Engineer: The target is an acyl carrier protein from Bacillaceae.

Target sequence: MNRLEIEKKLQIAISNCLNVNIDFNQIGKEDNLFSLGLDSVQGIKLLVVIEEQFDIEFYDDEYSLENFKSIGSIINLIQSHVSSATPEI

Starting minibinder: SEEEEELELGKEKLLKLLVVIFKLQRIARKYAKSGDPEDEEISKKIREVIRNLLAIADKLIKYLDEDEVEEVVIEFIERKARKKKRKR

Here is the predicted structure of the unmutated complex.
């Protein structure tokens, strides 16, 4: 699974599990999601959905608000855990 | 005192709920990886329970302000970091 596929799947997960409207065309990957209306519990809900959708398990020390504050940070974590048999560029 | 315990009760309930949610997530993932259709059914049922518990968490946070909710989430994260001795 490549980074673009991860990003699109993540955007769908954020839209589906959070009660805020986020225009992903208007935000950068390093923008703070908490400034866009994501609270800490919504972040936990997102982690639950991400682990389910990507079939991964984050390490306990990766559960931090710093790691989940932006789309870029989340994509980086997902990429480090994806063990898909189809490696790509 | 008991008054202090009561003031902390909302935060304690949310913390315990988050712990249960993630434990169930691990169980649901284990069943989903089995490849057995019966186990996949169990996994789907557990994920429904998780969604319901997340909805309860949303209701609990209405009785806490954002700082108190953040304190609970930080405490949850710190507990997980202290228990990460399986690997690494």
């Amino acid at each position: 699974m490549n980074r673009l596929e991860i990003e699109k799947k993540l955007q769908i997960a954020i839209s589906n599990c959070l009660n805020v409207n986020i225009d992903f065309n208007q935000i950068g990957k390093e923008d703070n999601l908490f400034s866009l209306g994501l609270d800490s519990v919504q972040g936990i809900k997102l982690l639950v959905v991400i682990e389910e959708q990507f079939d991964i398990e984050f390490y306990d020390d990766e559960y931090s608000l710093e790691n989940f504050k932006s789309i870029g940070s989340i994509i980086n974590l997902i990429q480090s855990h994806v063990s898909s048999a189809t490696p790509e560029i | 005192s008991e008054e202090e315990e009561e003031l902390e009760l909302g935060k304690e309930k949310l913390l315990k709920l988050l712990v249960v949610i993630f434990k169930l997530q691990r169980i649901a993932r284990k069943y989903a990886k089995s490849g057995d259709p019966e186990d996949e059914e169990i996994s789907k049922k557990i994920r429904e329970v998780i969604r319901n518990l997340l909805a309860i968490a949303d209701k609990l946070i209405k009785y806490l302000d954002e700082d108190e909710v953040e304190e609970v989430v930080i405490e949850f994260i710190e507990r997980k970091a202290r228990k990460k001795k399986r690997k690494r």

Analyst: All structures and binding effects here come from computation, not measurement.

Engineer: In the binder, F22 lies against the target's I44, L47, V48 and Y63, K33 grazes its D55, and V73 meets its S40 and I44. Would F22D, K33A and V73H together be a gain or a loss for binding?

Analyst: A predicted loss, so the start remains the working design. No reliable placement emerges. Polar groups probably suit this hydrophobic patch poorly, though no single change can be blamed.

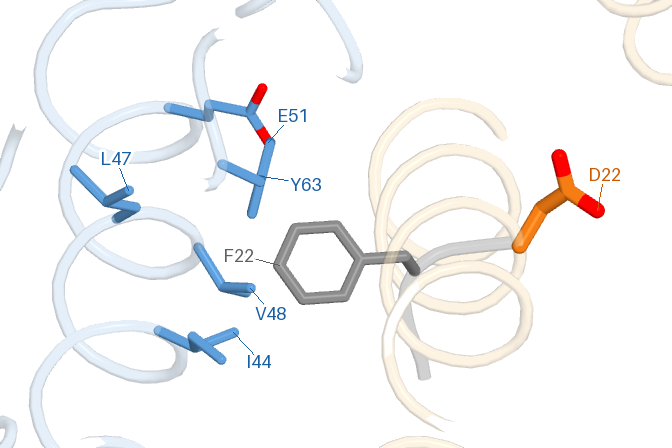
F22D beside target I44, L47, V48 and Y63, with the old side chain gray, the new one orange and target residues blue. Each close-up shows one of several predicted models, with close polar atoms joined by dashes; some don't hold up in repeat predictions, and the text doesn't count them.

Engineer: Binder E70, in helix 3, brushes target S40. Does E70Y improve binding, or is it a liability?

Analyst: Neither; it's predicted to be neutral and isn't kept. The tyrosine reaches target L65, apparently adding little.

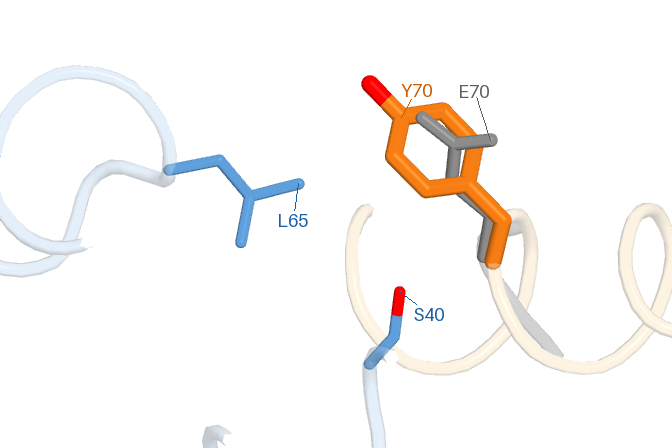
E70Y with target S40 and L65.

Engineer: Binder L54, in helix 2, rests against target K45. Following L54F, how does binding compare with the working design?

Analyst: The variant is predicted to bind far better and becomes the working design. F54 spans target V41, I44, K45 and V48, and binder L14 gains contact with V41. The larger ring probably covers this helical face more fully, outweighing the loss of binder F22's contact with V48 and binder D58's salt bridge to K45.

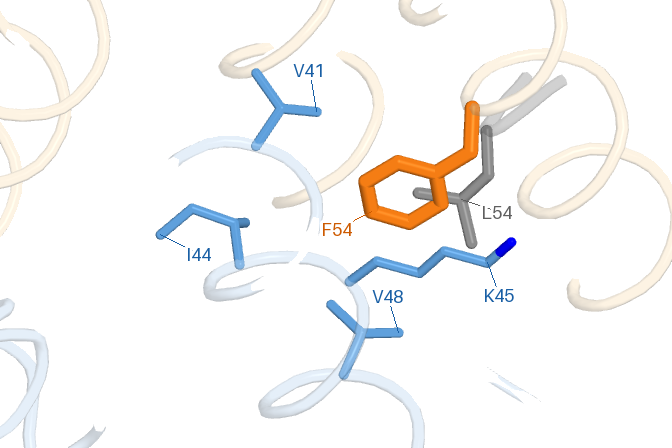
L54F with target V41, I44, K45 and V48.

Engineer: Binder R29 forms salt bridges with target D55 and E57 and hydrogen bonds to the backbone of E51 and I56. Binder I50 grazes target V48, and binder F76 covers target I44. Would R29K, I50S and F76E be a gain or a loss?

Analyst: A large predicted loss, and they're dropped. The binding arrangement becomes uncertain. Lysine may fail to reproduce arginine's hydrogen bonds, and glutamate may be costly beside I44.

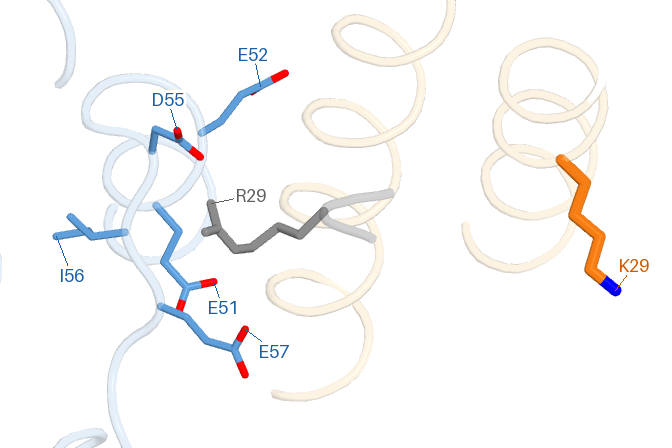
R29K, overlaid on the earlier design's pose, with target E51, D55, I56 and E57.

Engineer: The binder's F22 touches target Y63, its Q25 hydrogen-bonds to target E51 and the V48 backbone, and its K84 meets target D61. Do F22I, Q25R and K84N improve binding, or are they a liability?

Analyst: They're a predicted liability and aren't kept. I22 still touches Y63, R25 pairs with E51, and N84 hydrogen-bonds to target D60. However, binder F54 loses target V41 and I44, which may cost more than the new polar contacts supply.

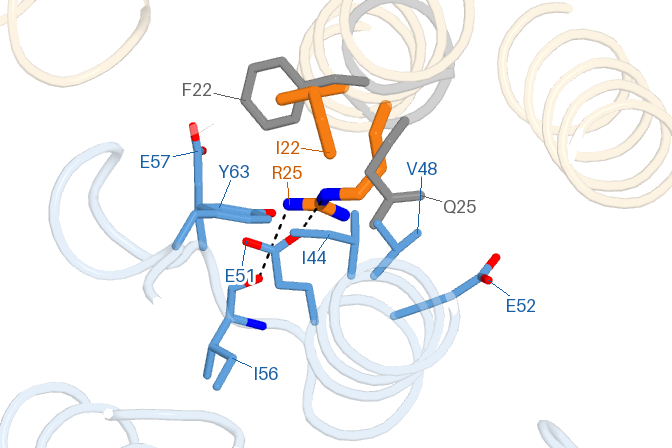
Q25R and F22I with target V48, E51 and Y63.

Engineer: Following K84S alone, replacing that helix 3 lysine against target D61, how does the binder compare?

Analyst: It's expected to bind comparably, so K84 stays. Serine only skims target D60, while binder R26 loses its bond to the target's F58 backbone and binder R47 its salt bridge to target E52. The contacts don't explain why this costs so little.

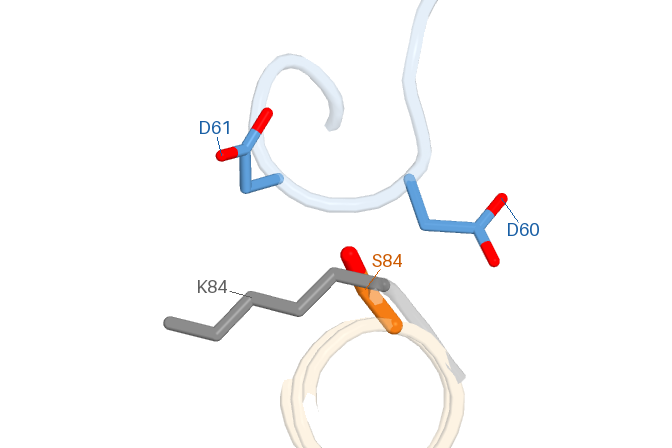
K84S with target D60 and D61.

Engineer: The binder's I61 grazes target D39 and V41, its E70 now rests on target L65, and its K87 has no lasting contact. Would I61V, E70D and K87R be a gain or a loss?

Analyst: Neither one, by prediction, and none is kept. V61 settles against V41, D70 hydrogen-bonds to target S40, and R87 stays free. Those gains may be offset as binder F54 loses V41 and binder I77 loses L65.

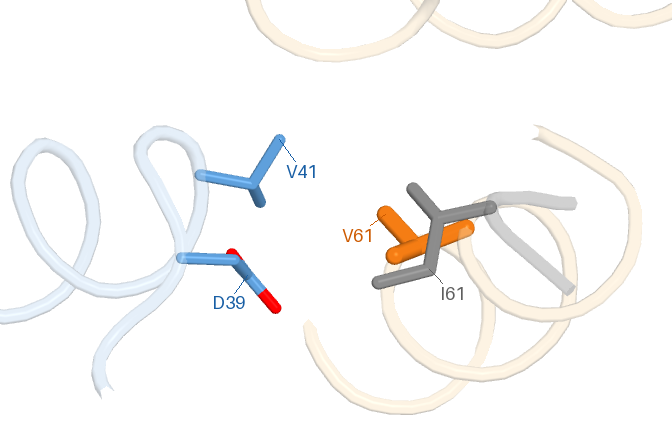
I61V with target D39 and V41.

Engineer: Binder L14 and F22, in helix 1, contact target V41 and Y63 respectively, and binder V69 brushes target S40 and V41. Do L14K, F22L and V69R help binding or hurt it?

Analyst: They're a severe liability in the predictions and are discarded. No dependable complex emerges. Placing charges near hydrophobic V41 could be responsible, as could removing the aromatic ring.

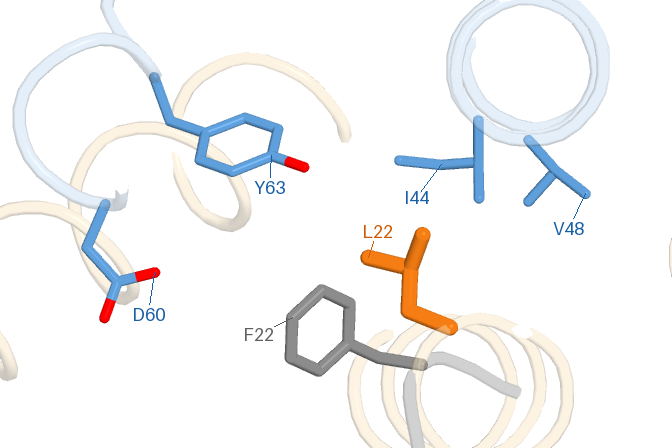
F22L with target I44, V48, D60 and Y63.

Engineer: The binder's F22 meets target Y63, its R47 pairs with target E52, and its F54 covers target V41, I44, K45 and V48. Following F22L, R47L and F54L, how does it compare?

Analyst: Its computed binding is far worse, so the working design stands. The variant can't be placed reliably. Undoing the favorable L54F probably contributes, but the salt bridge and the other ring go too.

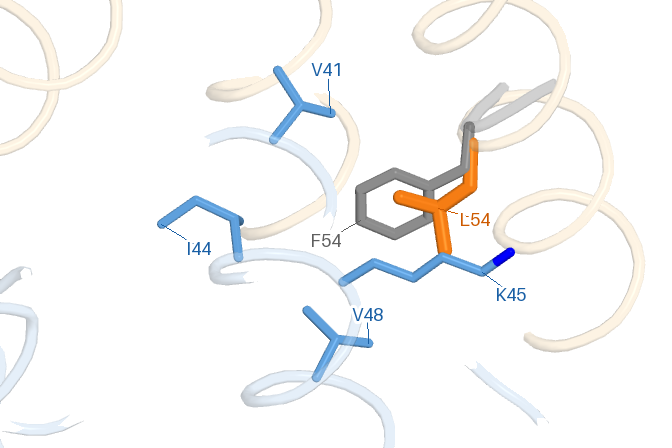
F54L, overlaid on the earlier design's pose, with target V41, I44, K45 and V48.

Engineer: In binder helix 3, V69 skims target S40 and V41, K80 touches target Y63 and forms a salt bridge with D60, and K84 meets target D61. Would V69I, K80N and K84S be a gain or a loss?

Analyst: A predicted gain, and all three enter the working design. Their contacts are faint: I69 with S40 and V41, N80 with D60, and S84 with D60 and D61. Binder Q25 and R29 also shed contacts, so the interface offers no clear explanation. K84S alone is neutral, which points toward the other changes or the combination.

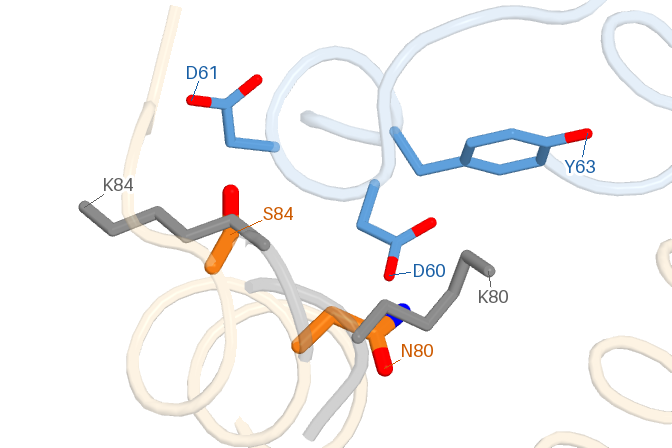
K80N and K84S with target D60, D61 and Y63.

Engineer: Binder E70 still lies against target L65. Does E70K improve binding, or is it a liability?

Analyst: Neither; it's modelled as neutral, and E70 stays. Lysine keeps the same contact, suggesting that charge matters little here.

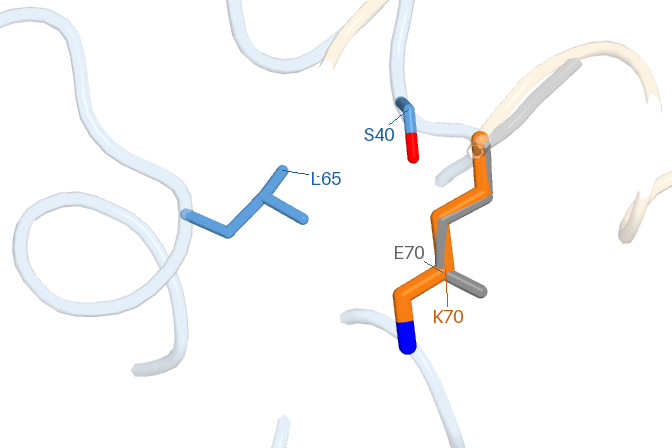
E70K with target S40 and L65.

Engineer: Binder R47, in helix 2, forms a salt bridge with target E52. Following R47N, how does binding compare?

Analyst: It's predicted to be far worse, so R47 stays. Asparagine manages only a hydrogen bond to E52. Although binder I77 gains target I44, binder F22, R26 and F54 lose contacts with target D60, F58 and I44 respectively. Arginine's reach and charge probably help seat the wider interface.

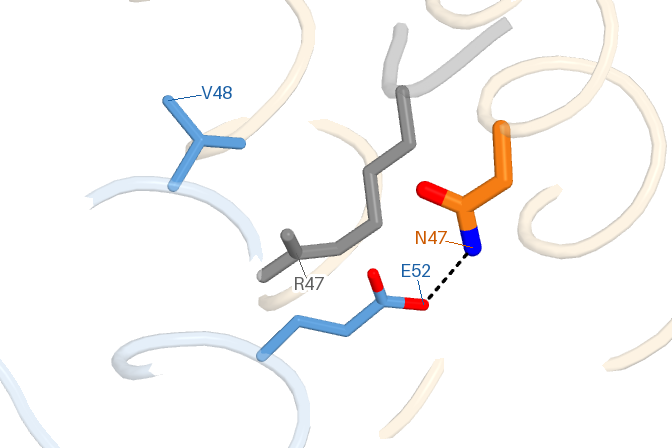
R47N with target V48 and E52.

Engineer: The binder's I61 grazes target D39 and V41, its loop residue L64 makes no regular contact, and its I77 lies against target Y63, S64 and L65. Would I61V, L64F and I77S be a gain or a loss?

Analyst: A computed gain, and all three are carried forward. V61 rests on V41, F64 has no stable target partner, and S77 touches S64 and hydrogen-bonds to the Y63 backbone. Binder L18, V73 and R88 gain target V41, L65 and D61 respectively. A small hydroxyl may suit this target loop, but its share isn't isolated.

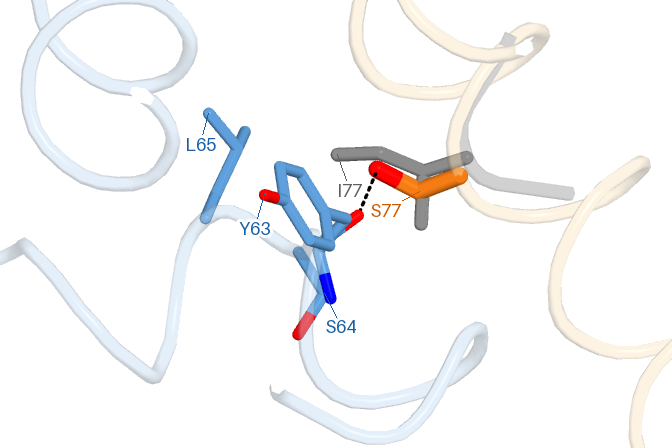
I77S with target Y63, S64 and L65.

Engineer: The binder's Q25 touches target V48 and hydrogen-bonds to E51, its E70 meets target L65, and its R88 contacts target Y59 and pairs with D61. Do Q25R, E70K and R88S improve binding, or are they a liability?

Analyst: They're a predicted liability and are left out. R25 forms salt bridges with target E51 and D60 and hydrogen bonds with Y63 and the F58 backbone, while K70 adds target F34. But S88 disengages, and binder R26 loses its bridge to E51. Competition between neighboring arginines may contribute, as may losing R88.

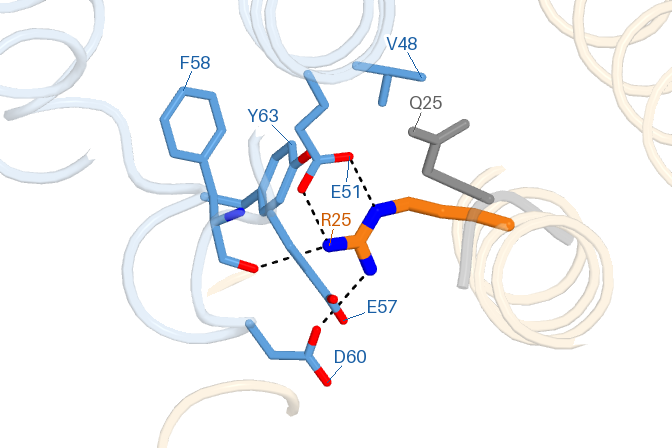
Q25R with target V48, E51, F58, D60 and Y63.

Engineer: Binder S43, in helix 2, has no persistent target contact. Following S43A, how does the variant compare?

Analyst: It's expected to bind comparably and isn't adopted. Alanine likewise stays off the target, which probably explains this, although binder R29 gains contact with target I56.

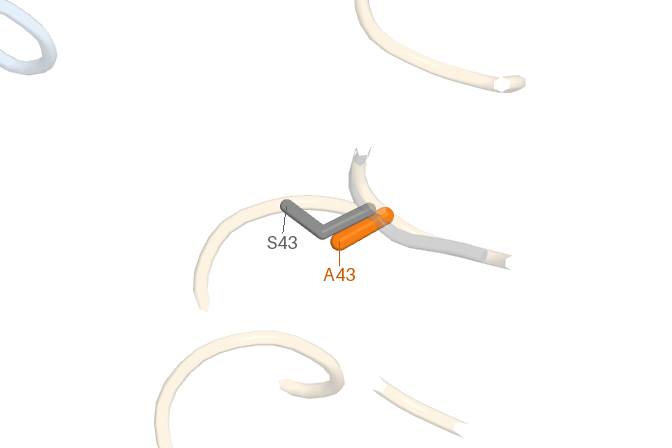
S43A, with no target residue near enough to draw.

Engineer: Binder L60, in the same helix, also lacks a regular target partner. Would L60I be a gain or a loss?

Analyst: Neither one in the predictions, so L60 stays. Isoleucine doesn't engage the target either, and a new salt bridge from binder R29 to target E52 brings no evident benefit.

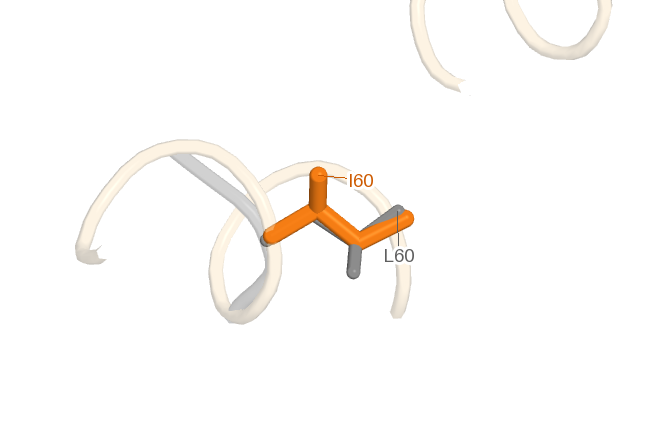
L60I, with no target residue close enough to show.

Engineer: Which design comes out best overall?

Analyst: The one carrying L54F, I61V, L64F, V69I, I77S, K80N and K84S. It's predicted to bind far better than the start, with a confidently modelled interface.

Final sequence: SEEEEELELGKEKLLKLLVVIFKLQRIARKYAKSGDPEDEEISKKIREVIRNLFAIADKLVKYFDEDEIEEVVIEFSERNARKSKRKR

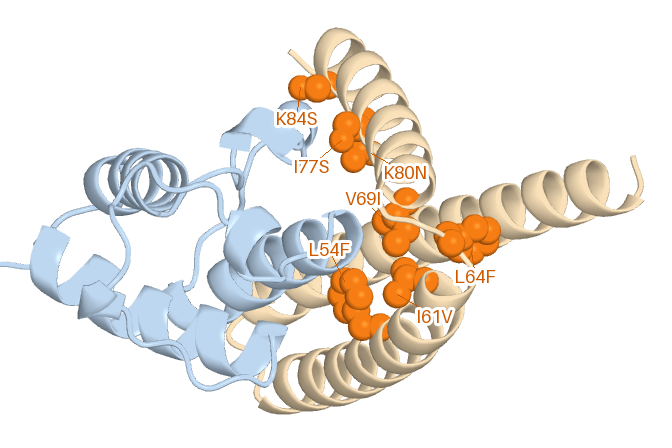
The final complex, with the target pale blue, the binder pale orange and side chains that differ from the start as orange spheres.

Engineer: What does this target want from a binder?

Analyst: The predictions favor hydrophobic cover over the target's V41, I44 and V48, most clearly phenylalanine at binder position 54, accompanied by L18, V61, V73 and F76. Beside that patch, they favor long, positive side chains: binder R47 for target E52, and binder R26 and R29 for the acidic group of target E51, D55, E57 and D60.

Along the target's stretch from D60 to L65, the preferred binder offers aromatic F22, small polar S77, N80 and S84, and positive R88, though that support comes from combined changes. Binder position 70 tolerates varied side chains, and conservative changes at 43 and 60 make little difference.

The predictions argue against shrinking binder F54 or trading R47 for a short, neutral residue. Less directly, they disfavor replacing binder F22, putting arginine at 25, or introducing charges against the hydrophobic patch.